Interface mutations in a minibinder designed against CcmA

The target is the cell shape determination protein CcmA from Gammaproteobacteria.

Target sequence: MLDKLLKKFKNKKTTRIDSLIGQNTEIQGEIKFSGGVHIDGKIKGKVIGENDGSSLLSQSEYGEIEGEVSSPYVVINGVVNGDVHASRHVELLSNAKIKGNVYYNLVELAVGAEVNGKLVHTPAKPDEEVGLELNYNEVSE

Starting binder sequence: GKIKRIEIKFPSPEMTQEEIKELMKEYLDEEKLKEFEDLLEKNGKLRIEAEVEEDEETGEPIYTHFFEVEE

Structure prediction before any mutation:
Amino acid sequence: MLDKLLKKFKNKKTTRIDSLIGQNTEIQGEIKFSGGVHIDGKIKGKVIGENDGSSLLSQSEYGEIEGEVSSPYVVINGVVNGDVHASRHVELLSNAKIKGNVYYNLVELAVGAEVNGKLVHTPAKPDEEVGLELNYNEVSE
Amino acid sequence: GKIKRIEIKFPSPEMTQEEIKELMKEYLDEEKLKEFEDLLEKNGKLRIEAEVEEDEETGEPIYTHFFEVEE
């Protein structure tokens, strides 16, 4: 499971795993991270990846999250009771069961994924790393 | 040809999974809908993204939703 997810994102972009939360682990509170986190256990609280354009939250079919999830990249394959905010890309795999809304720029839904809420598109914000605002209108006919 | 990508204008940035199913039934004929569903069932994922524009006359947002089978 984890190896396949890492290969998928590794092939599309640079990612790393910084934290692994095992199946027999329960965490209560707020988790803040940058880089990659893979969750097989239970989280009661918020899971917040840094809004850095590259942080990844992945959850296996064994993972349970009660609370909010936020990260640029999110992969869900388990239960989430709460809202999911993925500013760049969210993938909902076949065992995903979400009770809440999913806020996405790009979402991929596997057959079997369930969202008991709304899929809400949010426009991508300009990359804050650019540092310059460029305004131009282009009209072509 | 096979249908892999569909563009649908819709007045809202938010949809339930049921609303997505109804939109597809509304904008595809039965033959194309079955083709799309068969591709998705076989080994696909439904990729969803959108673009928003501003109506030049009203200033109101116009949403174009893109539905694509990814495999």
């Amino acid at each position: 499971m984890l190896d396949k997810l890492l290969k998928k994102f590794k092939n599309k972009k640079t990612t790393r795993i910084d934290s692994l939360i095992g199946q027999n682990t329960e965490i209560q509170g707020e988790i803040k991270f940058s880089g990659g986190v893979h969750i097989d256990g239970k989280i009661k609280g918020k899971v917040i990846g840094e809004n850095d354009g590259s942080s990844l939250l992945s959850q296996s079919e064994y993972g349970e999250i009660e609370g909010e999830v936020s990260s640029p990249y999110v992969v869900i394959n388990g239960v989430v009771n709460g809202d999911v905010h993925a500013s760049r890309h969210v993938e909902l795999l076949s065992n995903a069961k979400i009770k809440g809304n999913v806020y996405y720029n790009l979402v991929e839904l596997a057959v079997g994924a369930e969202v008991n809420g709304k899929l809400v598109h949010t426009p991508a914000k300009p990359d804050e790393e650019v540092g310059l605002e460029l305004n131009y209108n282009e009209v072509s006919e | 040809g096979k249908i892999k990508r569909i563009e649908i204008k819709f007045p809202s940035p938010e949809m339930t999974q049921e609303e997505i199913k109804e939109l597809m039934k509304e904008y595809l004929d039965e033959e194309k809908l079955k083709e799309f569903e068969d591709l998705l069932e076989k080994n696909g994922k439904l990729r969803i993204e959108a673009e928003v524009e501003e109506d030049e006359e009203t200033g109101e947002p116009i949403y174009t939703h893109f539905f694509e089978v990814e495999e």

All structures and effects described here are computed, and none has been confirmed by experiment.

The first candidate is E14D/K45E/L46I. Binder loop residue Glu14 forms a salt bridge with target Lys118 and lies against Val120. In the binder's second strand, Lys45 pairs with target Glu91, and Leu46 shares a backbone hydrogen bond with target Leu109. Within the binder, these changes greatly decrease predicted affinity. The variant cannot be placed reliably on the target, possibly because Glu45 puts a negative charge beside an acidic former partner. The starting design remains the current lead.

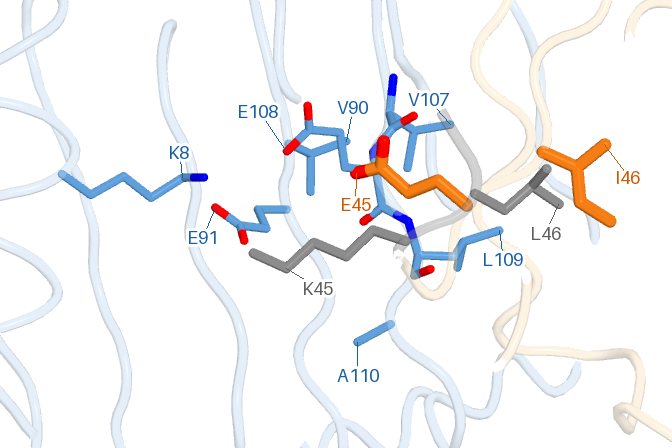
K45E/L46I on the earlier pose near target Glu91, Glu108 and Leu109, with old side chains gray, new ones orange and target residues blue. Dashes in these pictures mark polar contacts in a single prediction; some don't hold up in repeat predictions, and the text doesn't count them.

G1S/K2P/L40V alters two N-terminal residues with no stable target contact, along with Leu40, which rests against target Val111 from the binder's second helix. The variant is predicted to bind better and becomes the current lead. Val40 only grazes target Val111, and some packing against target Glu91 and Leu109 is lost, so the contacts do not explain the gain.

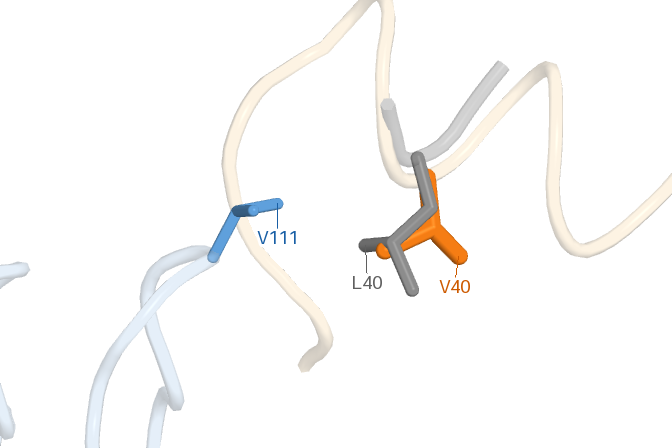
L40V beside target Val111.

In T16N/I48F/E49F, the original loop residue Thr16 lightly touches target Gly117 and Lys118. In the second strand, Ile48 packs against target Tyr104 and Val107 and bonds to the latter's backbone, while Glu49 lies on target Leu106. With these mutations in the binder, predicted affinity falls sharply. No dependable binding geometry emerges, perhaps because the aromatic rings crowd the paired strands.

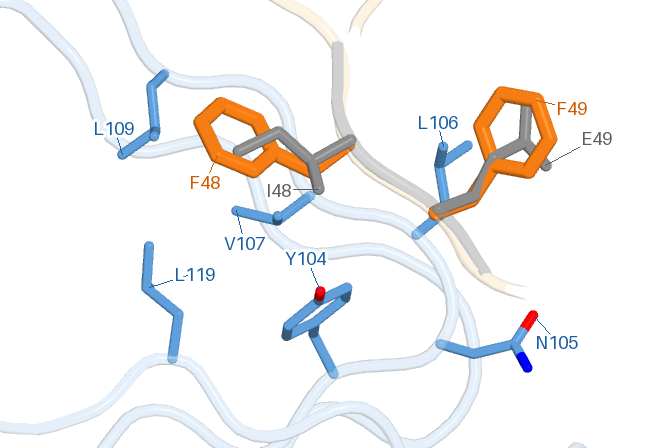
I48F/E49F on the earlier pose near target Tyr104, Leu106 and Val107.

P13M/G44M/I48Y replaces Ile48 and two binder loop residues, Pro13 and Gly44, whose backbones hydrogen-bond to target His121 and Val111, respectively. Carrying these mutations, the binder is severely impaired in predicted binding relative to the current lead. Its position on the target is uncertain. Both a bulky ring at 48 and the loss of glycine's flexibility could disturb backbone pairing.

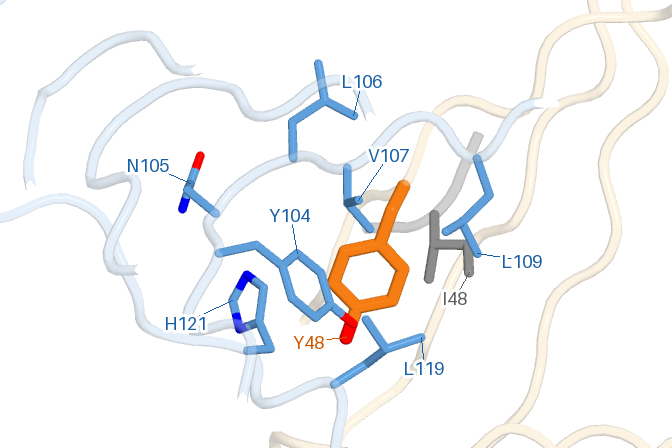
I48Y on the earlier pose near target Tyr104, Val107 and Leu119.

Q17P/E71Q changes Gln17, which reaches from the binder's first helix to hydrogen-bond with the backbone of target Ala113 and Val115, and Glu71, which has no steady contact. The change strongly decreases computed affinity. Pro17 merely brushes target Val115 and Gly117, and binder Arg47 loses a salt bridge to target Glu108. Proline probably gives up the hydrogen bonds without supplying much packing in return.

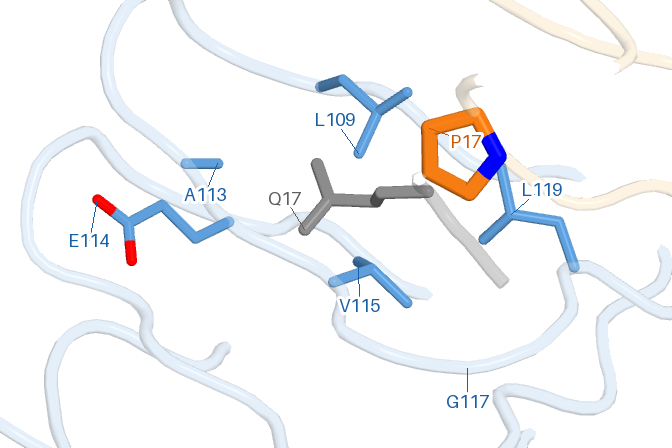
Q17P near target Ala113, Val115 and Gly117.

K45W/A50L acts on the binder's second strand. In the current lead, Lys45 forms a salt bridge with target Glu108, and Ala50 sits against target His121, bonding to it through the backbone. This variant is predicted to bind far worse, and no reliable complex is obtained. Tryptophan cannot keep the charge pair and leucine may be too large for alanine's place, so either could be responsible.

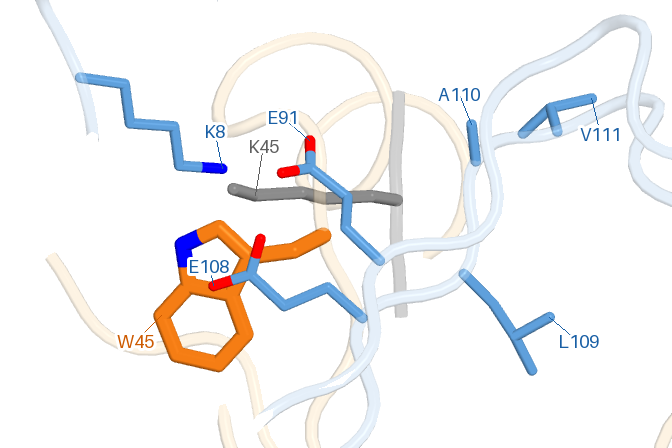
K45W near target Lys8, Glu91 and Glu108.

E49S/E56P replaces binder Glu49, which lies on target Leu106, and Glu56, a loop residue without a steady partner. When these mutations are introduced, predicted affinity rises, and the candidate becomes the current lead. Ser49 makes only glancing contact with target Tyr104, Asn105, Leu106 and His121. The contacts offer no clear explanation, although proline might stiffen its loop.

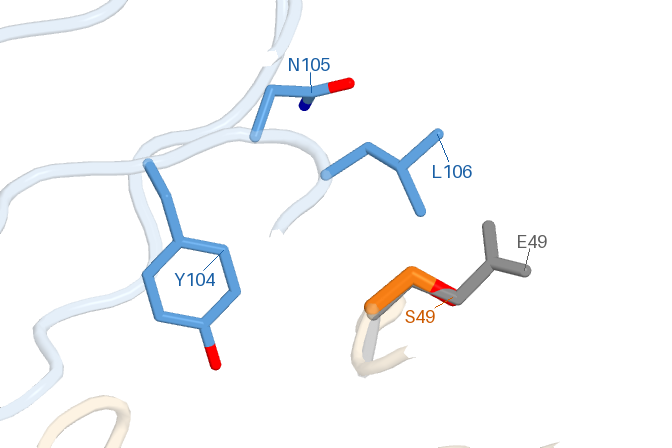
E49S near target Tyr104, Asn105 and Leu106.

T16Q/I48Y/A50T enlarges three binder residues: Thr16 near target Lys118, Ile48 on target Tyr104 and Val107, and Ala50 on target His121. Relative to the current lead, the binder is greatly impaired in modelled binding and has no well-defined placement. Each candidate with an aromatic residue at 48 has behaved this way, which suggests limited room there, though other mutations accompany it every time.

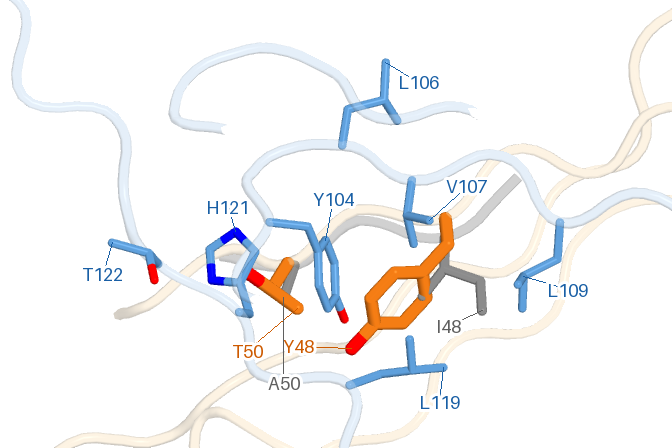
I48Y/A50T on the earlier pose near target Tyr104, Val107 and His121.

E41H/L46M changes Glu41, which skims target Val111 from the second helix, and Leu46, the binder's backbone partner for target Leu109. The change increases predicted affinity and is carried forward. His41 now packs against target Val111, while Met46 keeps the backbone bond. A largely neutral ring plausibly suits valine's nonpolar surface better than a carboxylate does, but the two mutations are not tested separately.

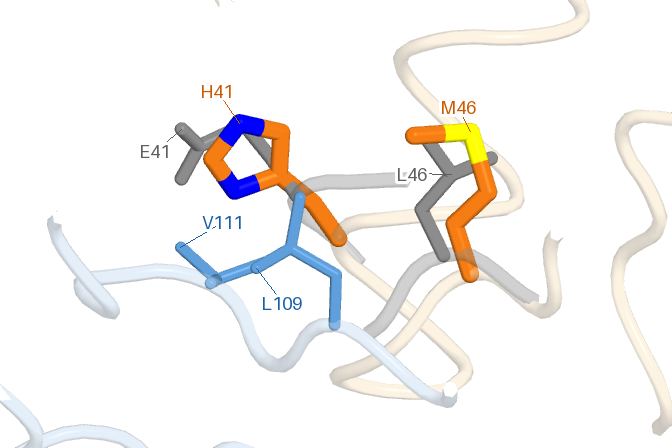
E41H/L46M beside target Leu109 and Val111.

In P13I/K45R/A50H/E51Y, the original Pro13 and Ala50 both hydrogen-bond to target His121, Lys45 bridges target Glu91 and Glu108, and Glu51 has no lasting contact. The variant is expected to bind much worse. Yet Ile13 keeps its backbone bond, Arg45 keeps both salt bridges, and His50 gains a hydrogen bond to target Tyr104. The cost may lie in the loss of the bond between binder position 50 and target His121, or in the closeness of Arg45 to the positive target Lys8.

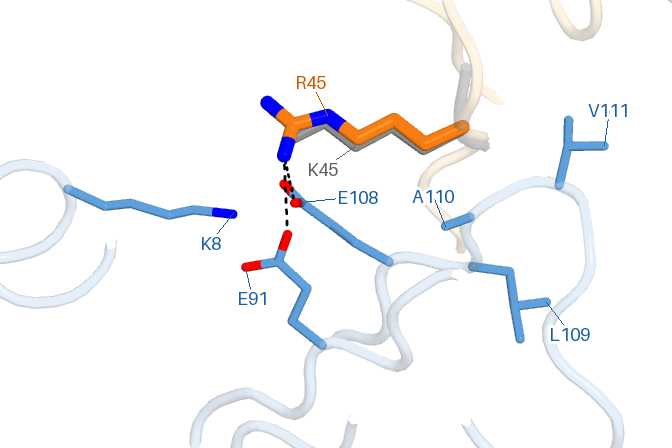
K45R near target Lys8, Glu91 and Glu108.

R5T/E14D/K45E/E68M revisits the binder's salt-bridging Glu14 and Lys45. It also replaces Arg5, in faint contact with target Val139, and Glu68, which has no regular partner. With these mutations, computed affinity falls steeply, and no trustworthy arrangement of the chains results. As in the first candidate, the charge reversal is a likely contributor, since target Glu91 and Glu108 should both repel Glu45.

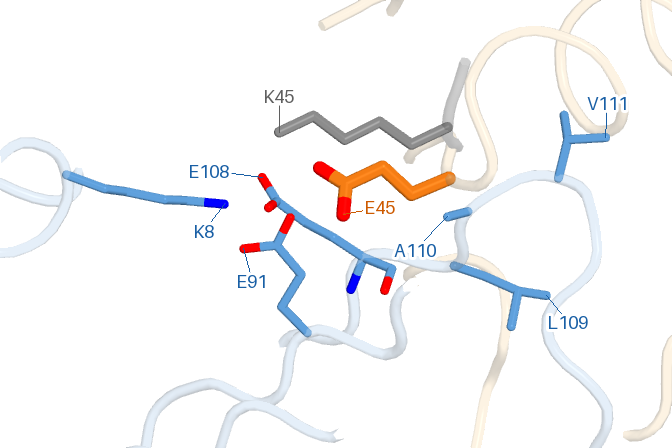
K45E on the earlier pose near target Lys8, Glu91 and Glu108.

I20L/I48D changes Ile20, a first-helix residue just touching target Leu119, and Ile48, which covers target Tyr104 and Val107. Carrying this pair, the binder is heavily impaired in predicted binding against the current lead and cannot be positioned with confidence. Aspartate would bring a charge onto a hydrophobic patch. Together with the aromatic variants, this suggests that position 48 needs both nonpolar character and a suitable shape.

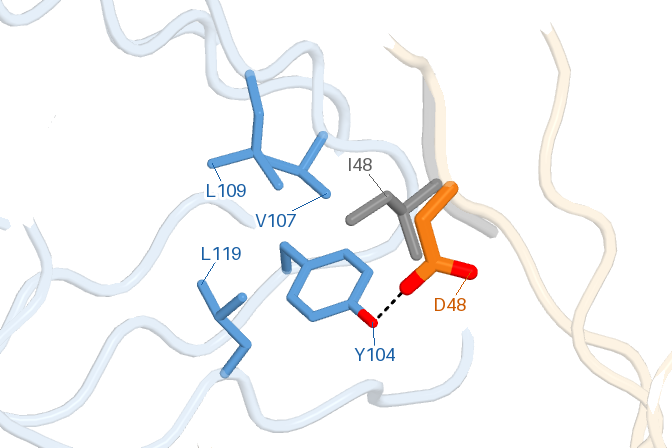
I48D near target Tyr104, Val107, Leu109 and Leu119.

R5N/E14D/R47K/A50V alters the binder's peripheral Arg5, its Ala50 beside target His121, and Glu14 and Arg47, which form salt bridges with target Lys118 and Glu108, respectively. The changes markedly decrease predicted affinity. Asp14, Lys47 and Val50 still touch the same partners, but both salt bridges and the hydrogen bond from position 50 disappear. Keeping a charge is apparently not enough when the side chain becomes shorter.

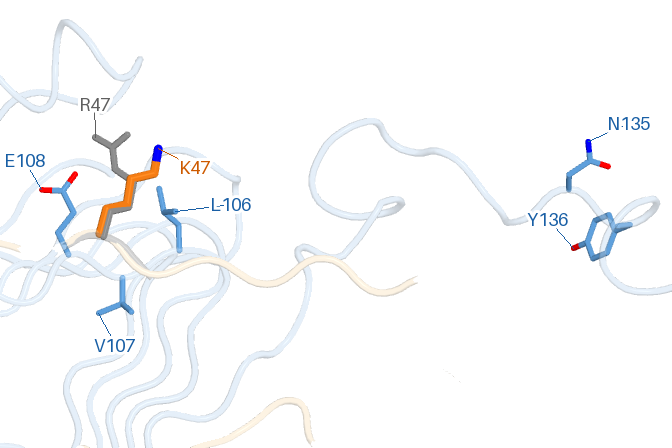
R47K near target Leu106 and Glu108.

T16L/G44V mutates two binder loop residues: Thr16, at the margin of target Gly117 and Lys118, and Gly44, bonded to the backbone of target Val111. The variant is predicted to bind far worse, with no settled position on the target. Methionine at 44 accompanied a similar result, so this loop may need a conformation that favors glycine. An effect of Leu16 cannot be excluded.

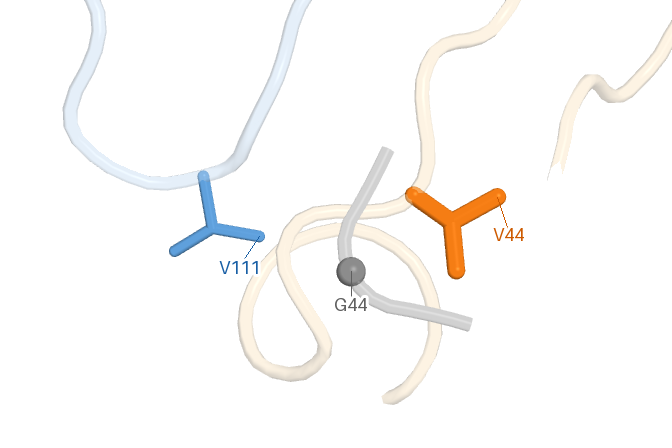
G44V on the earlier pose beside target Val111.

V40W/E51D replaces binder Val40, in slight contact with target Val111, and Glu51, which has no stable contact. When both are introduced, predicted affinity roughly holds, and the current lead is retained. Trp40 spreads over target Leu109, Ala110 and Val111 and hydrogen-bonds to the Leu109 backbone. The position evidently has room for a large ring, but the added contact brings no clear net benefit.

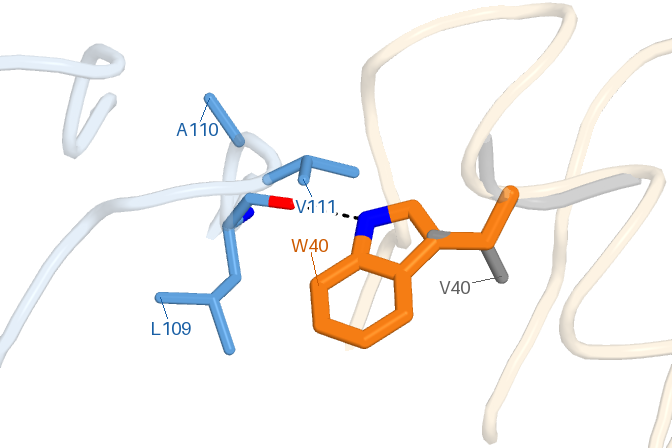
V40W near target Leu109, Ala110 and Val111, with the old binder laid onto the new pose.

M46L/F66I restores leucine opposite target Leu109 and changes Phe66, a third-strand binder residue with no steady target contact. With these mutations, the binder is impaired in predicted binding compared with the current lead. Leu46 keeps the backbone bond, but binder Gln17 loses its bond to target Ala113. Altered packing within the binder might account for this indirect effect.

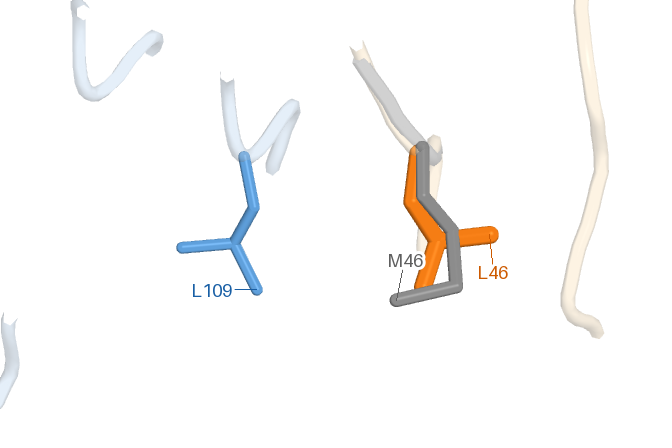
M46L beside target Leu109.

H41M/M46L/Y63W combines the same reversion with mutations of binder His41, which rests on target Val111, and Tyr63, which has no persistent contact. The combination decreases modelled affinity. Met41 and Leu46 preserve the existing interactions, and Trp63 just reaches target His121, so the contacts leave the loss unexplained. Both reversions point to a preference for Met46, though neither isolates it.

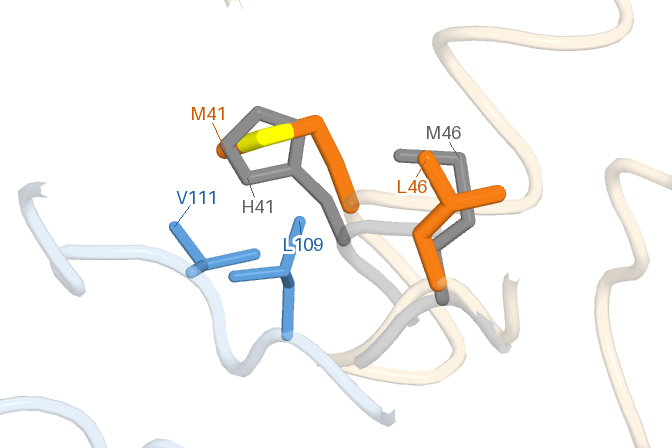
H41M/M46L beside target Leu109 and Val111.

R5Y/E14L replaces binder Arg5, which grazes target Val139, and Glu14, which pairs with target Lys118 and lies against Val120. The variant is predicted to bind much worse. Tyr5 brushes target Leu5, Leu14 retains only the Val120 contact, and binder Gln17 again loses its bond to target Ala113. Leucine here and aspartate earlier both lose the salt bridge, suggesting that position 14 needs glutamate's charge and reach together.

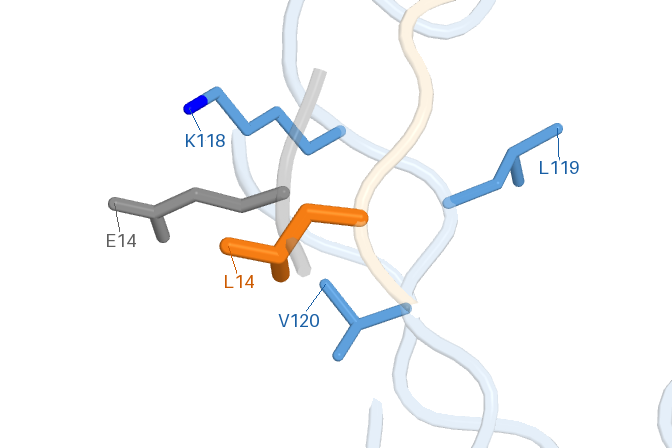
E14L near target Lys118 and Val120.

In K4V/Q17I/M24L/D29S, the only replaced residue with steady target contact is Gln17, hydrogen-bonded to the backbone of target Ala113 and Val115. With these mutations in place, predicted affinity rises, and the candidate becomes the current lead. Ile17 packs against target Leu109 and Val115, and binder Glu70 no longer sits near the like-charged target Glu108. Hydrophobic packing probably compensates for the lost hydrogen bonds in a way that proline could not. The other three new residues make no stable target contact but may contribute through the fold.

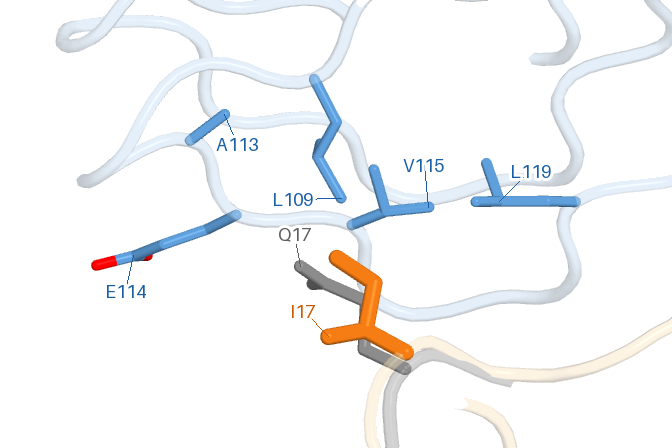
Q17I near target Leu109, Ala113 and Val115.

This last candidate is the best design overall and is predicted to bind far better than the start, with a confidently modelled interface. It carries G1S/K2P/K4V/Q17I/M24L/D29S/L40V/E41H/L46M/E49S/E56P.

Final binder sequence: SPIVRIEIKFPSPEMTIEEIKELLKEYLSEEKLKEFEDLVHKNGKMRISAEVEEDPETGEPIYTHFFEVEE

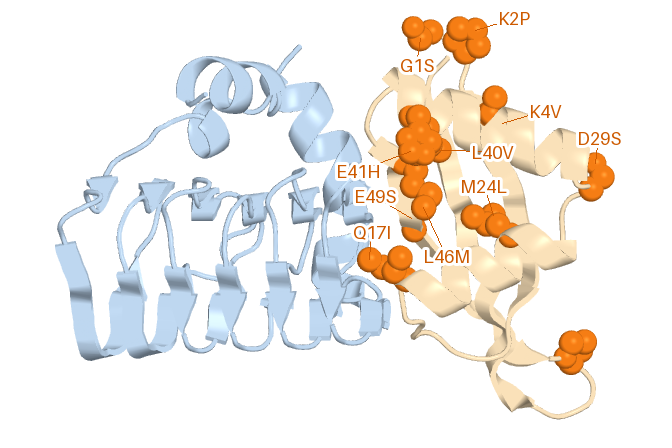
The final complex, with the target pale blue, the binder pale orange and side chains that differ from the start as orange spheres.

The predictions favor a binder that pairs its backbone with two stretches of CcmA. Binder Gly44, Met46 and Ile48 bond to target Val111, Leu109 and Val107, while binder Pro13 and Met15 bond to target His121 and Leu119. Around this framework, the preferred side chains are isoleucine at 48 against target Tyr104 and Val107, a small alanine at 50 against target His121, and probably methionine at 46. Isoleucine at 17 and histidine at 41 cover nonpolar target surface from the helices. The favored charges are glutamate at 14 for target Lys118, lysine at 45 for the acidic patch around target Glu108, and arginine nearby at 47. Position 40 accommodates both small and large hydrophobic residues.

The predictions disfavor aromatic or acidic residues at binder position 48, anything larger than glycine at 44 or alanine at 50, a negative charge at 45, a shorter or uncharged residue at 14, and proline at 17. Because every candidate combines mutations, these preferences are inferences, and they are firmest where different substitutions at one position share the same predicted outcome.